# Fitting a nanobody to a helical face of the RelE toxin

This site poses a problem of mixed chemistry. Its helices present leucine, phenylalanine and alanine right beside acidic, basic and amide side chains, with a strand along one edge. A binder has to cover the greasy surface while leaving the polar groups either a partner or access to water.

The target is the addiction module toxin RelE from an unclassified Candidatus Omnitrophota organism, possibly just one domain of it, and the binder is a 115-residue nanobody. All structures and binding outcomes here are computed predictions, not measurements.

Target sequence: MLNYYENFLVYKGAHYAVYFHAETKDSSIVNEYFERCDDVAQASLLFLVKTMADIGHIYNENKFRIEDRQNKIYCFKPREERFFCFFFTGKKIIITSAYTKKKQKLDRHELKKAIQIRREYSS

Starting nanobody: QVQLQESGGGLVQPGGSLRLSCAASGSIEDFLLMGWYRQPPGKQREWVATILLGGRTRYADSVKGRFAISRDNAKNTVYLQMNDLKPEDTAVYYCNAYEEGSPSWGQGTQVTVSS

Folding the sequences together gives this model.
Amino acid sequence: MLNYYENFLVYKGAHYAVYFHAETKDSSIVNEYFERCDDVAQASLLFLVKTMADIGHIYNENKFRIEDRQNKIYCFKPREERFFCFFFTGKKIIITSAYTKKKQKLDRHELKKAIQIRREYSS
Amino acid sequence: QVQLQESGGGLVQPGGSLRLSCAASGSIEDFLLMGWYRQPPGKQREWVATILLGGRTRYADSVKGRFAISRDNAKNTVYLQMNDLKPEDTAVYYCNAYEEGSPSWGQGTQVTVSS
């Protein structure tokens, strides 16, 4: 792992620093996804990120929850968007990927993408 | 709702500079997004620049390299530094800010670029 996420800091708070996963030092697919969201969706994600980074927890499962216990994949749930993430060493949270929920159950294909991205950080 | 007040507009010649200020009635540390928009005469309001919670900035293509958005948390103020101004930059400039929920908007400040 080459630490490319360090170029894509979202917010650093008292409990965690939150980053977007990056494929290269200059590009992050999930950051590009975020930038294509409208301002309301962006603000909604940033609120959840700030809360988690500053306070260290979000109890409302409509806003943040674990989605895969085996691989410890969590999800920020701002409005219709779903941003998968995981807790990384050094009080970091890595947002791996995102998609727009379209009135269906959790998209397991999108969850598998998040799991695969987390595996890049394991070795 | 936070109250926002723009200032710093005026009349300037092409090639000139202005710095707009957007003063907030409270702390801006919790603002998730702050931005500048402008409404040229007879046109719809258009996005100019945004500064995110973490400090990252974004700009409309028409102003990149000429405008810079910044924030000063101690003064509860967001700025728009405008350099190399052109007649097409003439507009009423508005700031907005998102806390949680809906945005707050300022009343606007007029910028006129004329020879």

Numbering runs sequentially along each chain rather than following an antibody scheme. Each mutant is built from and compared with the working design, meaning the best one so far.

## Mutant 1: L32F and Y98N

Binder L32, in CDR1, rests on target A43, L46 and F47, while Y98, in CDR3, covers target D39, V40 and A43. With L32F and Y98N, the nanobody is predicted to bind far worse, and it cannot be placed reliably. Crowding at 32 or losing the ring at 98 could be responsible.

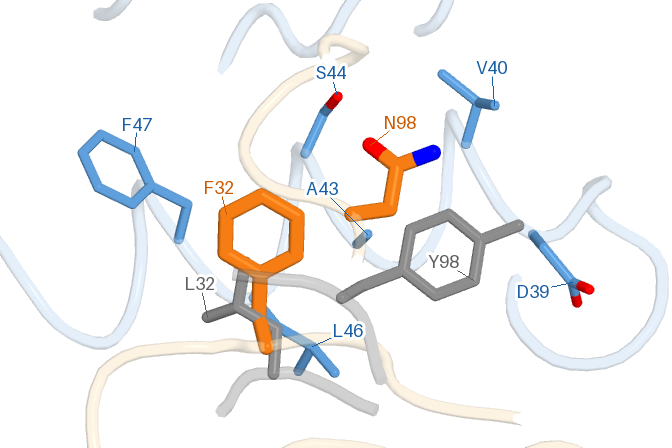
L32F and Y98N near target D39, V40, A43, L46 and F47, with old side chains gray, new ones orange and target residues blue. Here and below, any dashes link polar atoms that lie close in one sampled model; the text goes by what most predictions agree on, which may be fewer bonds.

## Mutant 2: L32N and E100R

L32N puts an amide on that same hydrophobic patch, and E100R reverses the charge of a CDR3 residue lying against target F47. The modelled interaction gets much weaker. Both new residues keep the old neighbours, and N32 adds a hydrogen bond to the target's A43 backbone. That bond may not repay the cost of burying an amide, though the charge reversal could also contribute.

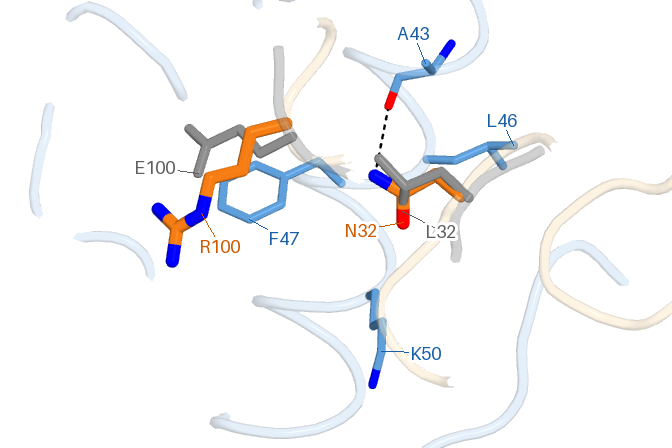
L32N and E100R beside target A43, L46, F47 and K50.

## Mutant 3: L53Q

Binder L53, in CDR2, sits against target Y11 and K50. The lone change L53Q makes a much poorer predicted binder, with no dependable docking arrangement. A tyrosine ring and a lysine's carbon stem offer a largely nonpolar surface, which probably suits a longer, polar side chain badly.

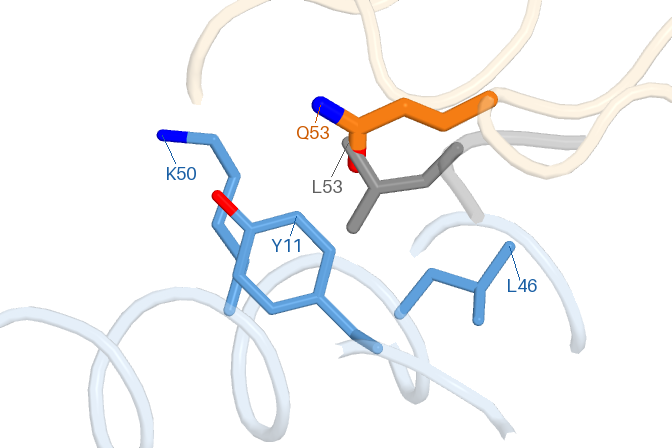
L53Q with target Y11, L46 and K50.

## Mutant 4: L33I and L53Y

L33I alters a CDR1 leucine touching target D39, A43 and L46, while L53Y brings a ring to the spot by target Y11 and K50. This pair is predicted to bind much worse, and its placement is uncertain. Both residues remain largely hydrophobic, so shape is the likelier problem at one or both positions.

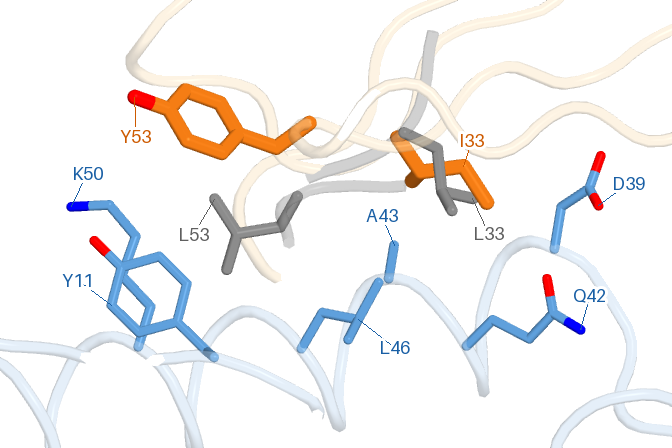
L33I and L53Y among target Y11, D39, A43, L46 and K50.

## Mutant 5: Y98F

Y98F removes only the hydroxyl from the binder ring over target D39, V40 and A43. Predicted binding stays about the same. F98 touches the same residues, suggesting that the hydroxyl adds little. The working design keeps its tyrosine.

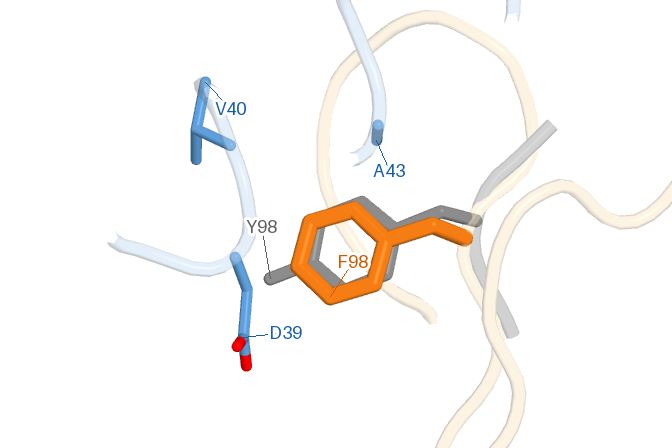
Y98F over target D39, V40 and A43.

## Mutant 6: L53R and R58Y

L53R places a positive charge by target Y11 and K50. R58Y replaces a CDR2 arginine that leans on target E35 and hydrogen-bonds to Q42. The result is a far poorer predicted binder, without a trustworthy complex to inspect. R53 might repel the target's lysine, and Y58 gives up a positive charge near an acid.

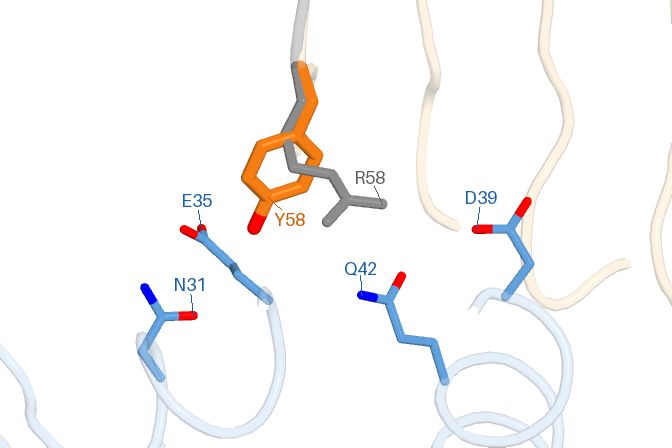
R58Y laid onto the earlier design's pose, near target N31, E35, D39 and Q42.

## Mutant 7: L32P and Y98W

L32P replaces the leucine on target A43, L46 and F47, and Y98W enlarges the ring on target D39, V40 and A43. The modelled interaction gets weaker. Both positions keep their partners, but binder D30 loses its salt bridge to target K50. Proline may reshape CDR1, although the bulkier ring cannot be ruled out.

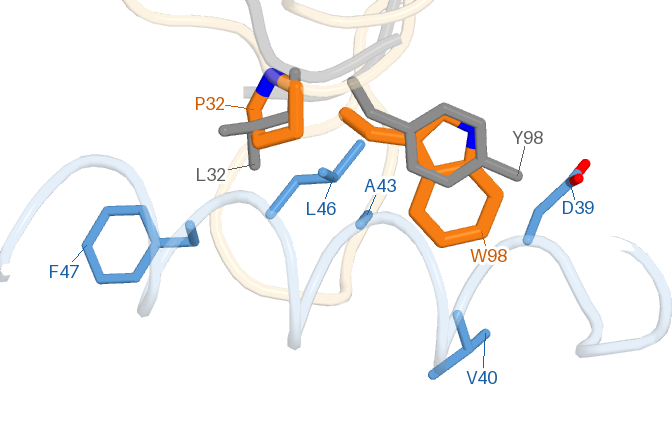
L32P and Y98W against target D39, V40, A43, L46 and F47.

## Mutant 8: L32I and Y98V

L32I and Y98V put beta-branched side chains at those same positions on either side of target A43. The mutant is predicted to bind far worse. I32 retains the leucine's contacts, but V98 no longer reliably reaches the target. Target D39 loses binder L33 and its hydrogen bond with framework Y37, pairing with binder R58 instead, and the D30 bridge to target K50 also goes. Valine may be too short to support this region.

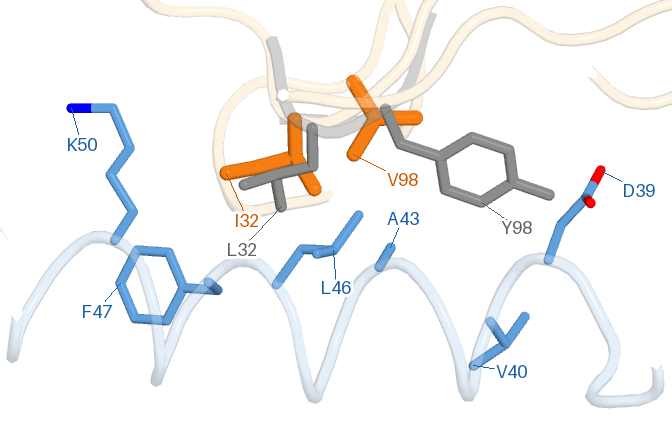
L32I and Y98V near target D39, V40, A43, L46 and F47.

## Mutant 9: G54S and R56V

In CDR2, G54 just grazes target V10 and Y11, while R56 hydrogen-bonds to target N31 and forms a salt bridge with E35. Combining G54S and R56V gives a poorer predicted binder. Neither replacement holds a lasting contact, and binder D30 parts from target K50. Losing arginine's polar interactions is a plausible cause, though serine may also disturb the loop.

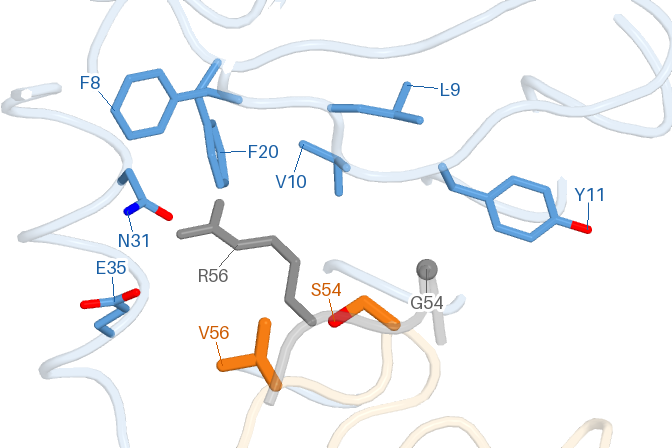
G54S and R56V near target V10, Y11, N31 and E35.

## Mutant 10: L53Y and Y98T

L53Y again enlarges the residue by target Y11 and K50, and Y98T removes the ring from target D39, V40 and A43. The modelled interaction gets far weaker, with no convincing bound arrangement. Each change resembles an earlier setback, and their effects cannot be separated here.

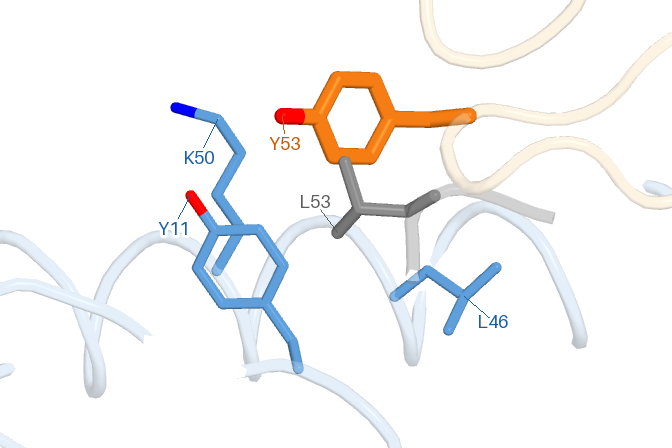
L53Y beside target Y11, L46 and K50.

## Mutant 11: Y98H and P103E

Y98H offers a smaller, more polar ring to target D39, V40 and A43. P103E changes a CDR3 residue with no regular target contact. This mutant is a better predicted binder, and both changes enter the working design. H98 touches target D39 and A43, while E103 still has no consistent partner. Histidine may suit the nearby acid, or glutamate may alter the loop, but the contacts do not explain the gain.

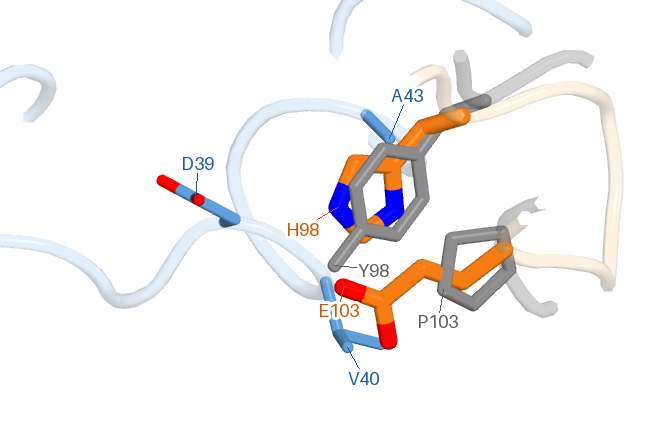
Y98H and P103E, with target D39, V40 and A43.

## Mutant 12: L53Y

Now L53Y is the only change, replacing the leucine against target Y11 and K50. The nanobody is predicted to bind much worse. Its pose shifts, with Y53 leaving target Y11 to lie on L46, F47 and K50. Binder L32 and L33 both lose target L46, and the D30 salt bridge breaks. New contacts form around target D39 and V40, but the ring seems too large for the original fit.

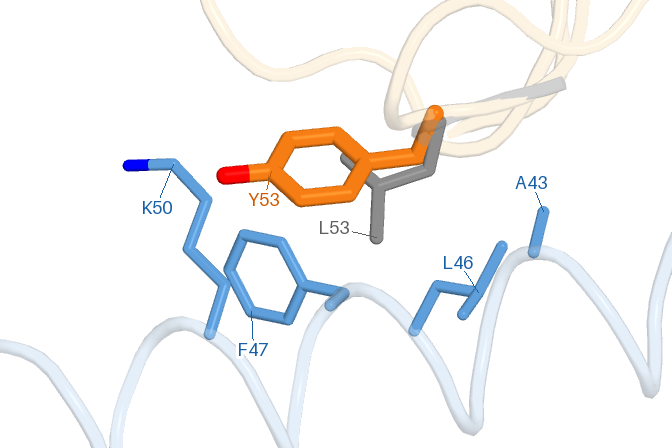
L53Y with target A43, L46, F47 and K50, the old binder laid onto the new pose.

## Mutant 13: L53V

L53V shortens that same leucine by target Y11 and K50. The modelled interaction gets stronger, and valine is carried forward. V53 keeps the same partners. Taken with the glutamine, arginine and tyrosine mutants, this suggests a tight spot that prefers a compact, nonpolar side chain.

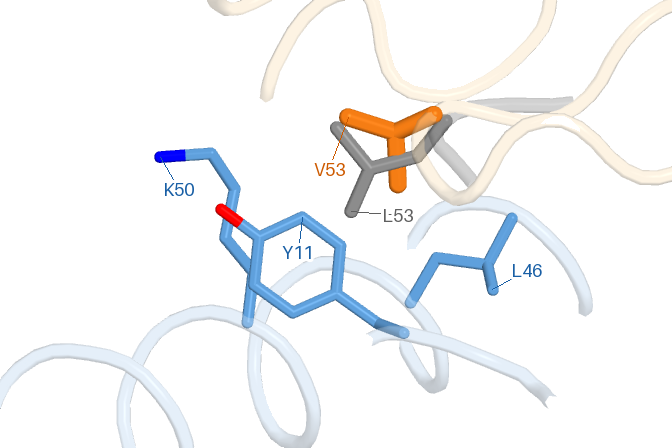
L53V against target Y11, L46 and K50.

## Mutant 14: L52N

In the working design, CDR2 residue L52 touches target F34 and L46. L52N yields a poorer predicted binder. N52 keeps target L46, which binder V53 now also reaches, but loses F34. Binder L33 and R58 both let go of target Q42. A small amide probably covers this hydrophobic surface less well.

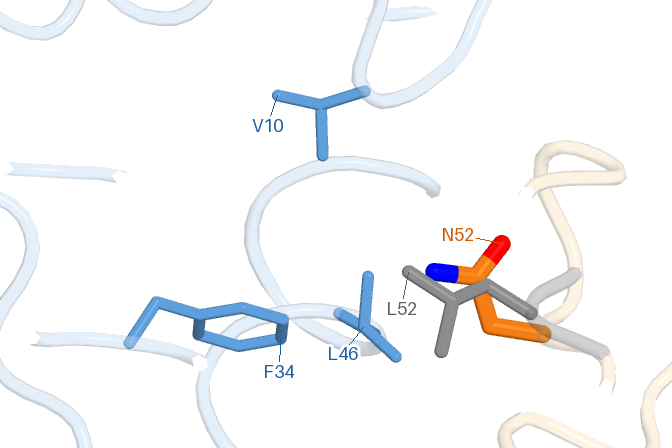
L52N near target V10, F34 and L46.

## Mutant 15: L33V and G54P

L33V trims the leucine now spanning target D39, Q42, A43 and L46, and G54P stiffens the backbone that brushes target V10 and Y11. Together they are predicted to bind far worse, leaving the docking unresolved. Valine may lack the reach, or proline may forbid a turn that glycine allows.

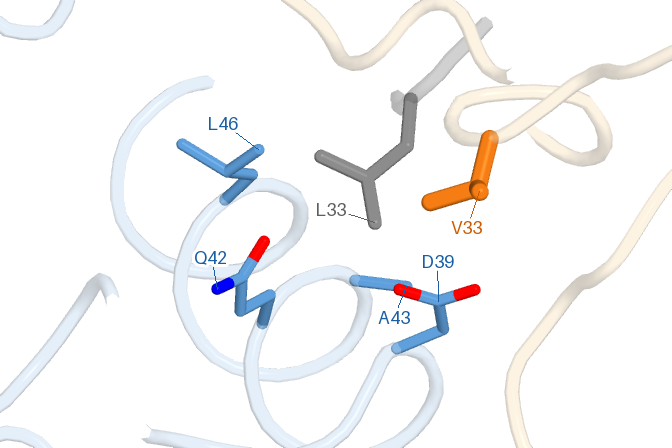
L33V facing target D39, Q42, A43 and L46.

## Mutant 16: E29Q and R56H

E29Q neutralizes a CDR1 residue only fleetingly in contact with target K50. R56H replaces an arginine that, in the working design, hydrogen-bonds to the target's N7 backbone. The modelled interaction becomes much weaker. Q29 stays marginal, H56 only skims target E35, and binder D30 and L33 lose target K50 and Q42, respectively. Arginine's reach may matter, as may the negative charge near the lysine.

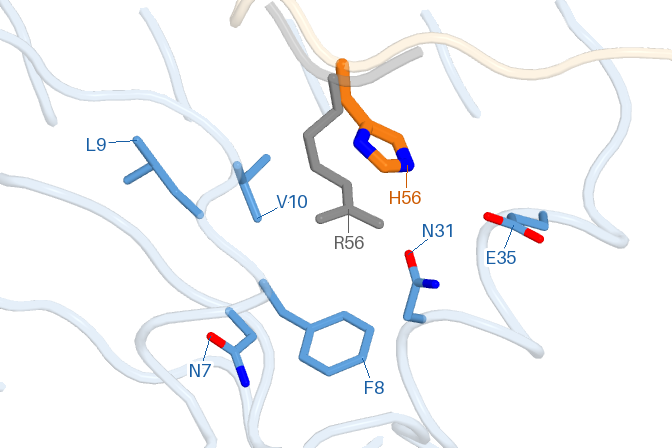
R56H near target N7, N31 and E35.

## Mutant 17: M34V and L52Y

M34V changes a CDR1 residue with no persistent target contact, and L52Y enlarges the one on target F34 and L46. The nanobody is predicted to bind better, so the working design takes both. V34 stays out of the interface, while Y52 keeps the leucine's partners and also touches and hydrogen-bonds to target Q42.

Binder R56 and R58 now form salt bridges with target E35, and H98 reaches target V40. In exchange, binder D30 loses target K50, L33 loses L46, and R58 loses its bond to Q42. Tyrosine plausibly suits this boundary between nonpolar and polar surface, but V34 could help indirectly.

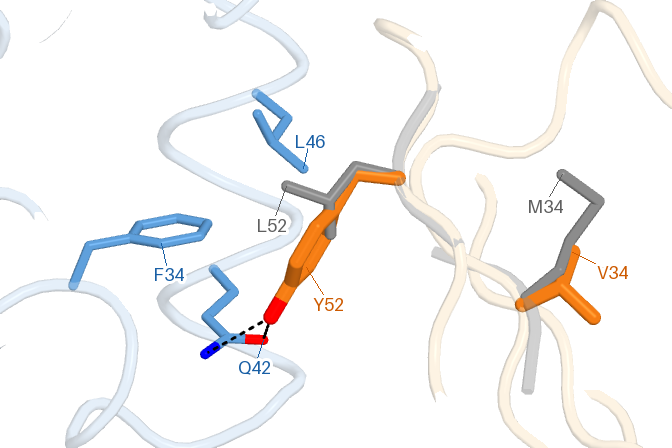
L52Y and M34V, with target F34, Q42 and L46.

## Mutant 18: G54L and R58P

G54L adds bulk at the glancing contact with target V10 and Y11, and R58P removes an arginine paired with target E35. This is a much poorer predicted binder, and neither change is kept. L54 lies on target L9, V10 and Y11, while P58 touches E35 without a salt bridge. Target D39 gains a hydrogen bond from binder H98, but loses binder L33 and Y37 and ends up near the like-charged E103. Binder Y52 also leaves target L46. Either change could distort CDR2 enough to outweigh the added contact.

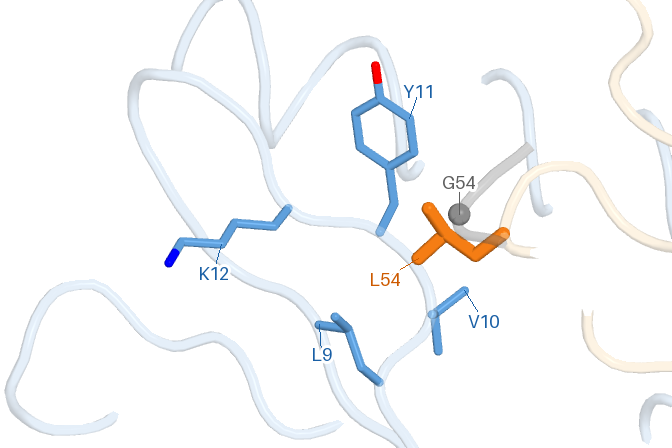
G54L against target L9, V10, Y11 and K12.

## The final design

Mutant 17 is the best overall, carrying M34V, L52Y, L53V, Y98H and P103E. It is predicted to bind far better than the starting nanobody, with a confidently modelled interface.

Final sequence: QVQLQESGGGLVQPGGSLRLSCAASGSIEDFLLVGWYRQPPGKQREWVATIYVGGRTRYADSVKGRFAISRDNAKNTVYLQMNDLKPEDTAVYYCNAHEEGSESWGQGTQVTVSS

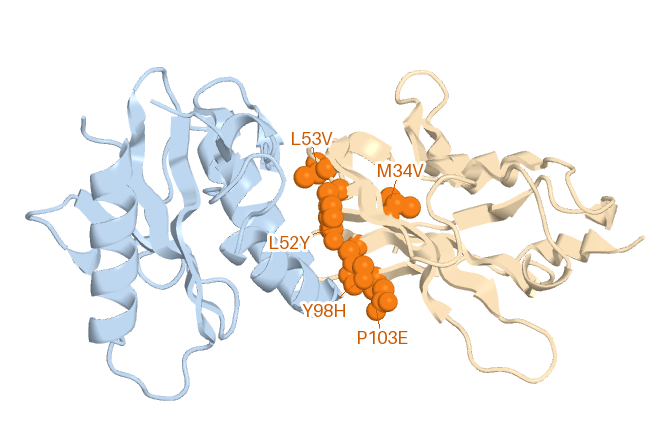
The final complex, with the target pale blue, the binder pale orange and side chains that differ from the start as orange spheres.

## What this target wants from a binder

The predictions favor hydrophobic cover over target A43, L46 and F47, supplied largely by binder L32 and L33, with E100 also against F47. Every mutant replacing either leucine is predicted to bind worse, although each carries a second change.

The clearest preference is at binder 53, where a small aliphatic residue fits by target Y11 and K50. Avoid long polar side chains and large rings there. Position 52 accommodates more bulk, with tyrosine covering target F34 and L46 while bonding to Q42. Over target D39, V40 and A43, position 98 appears to favor a modest ring such as histidine, tyrosine or phenylalanine over a short side chain.

Around the polar edge, the predictions favor keeping binder R56 and R58 near target E35, framework Y37 bonded to target D39, and glycine at binder 54, though none is tested alone. The salt bridge from binder D30 to target K50 appears dispensable, since the final design lacks it. Avoid chasing an extra contact at the expense of the fit along the central helix.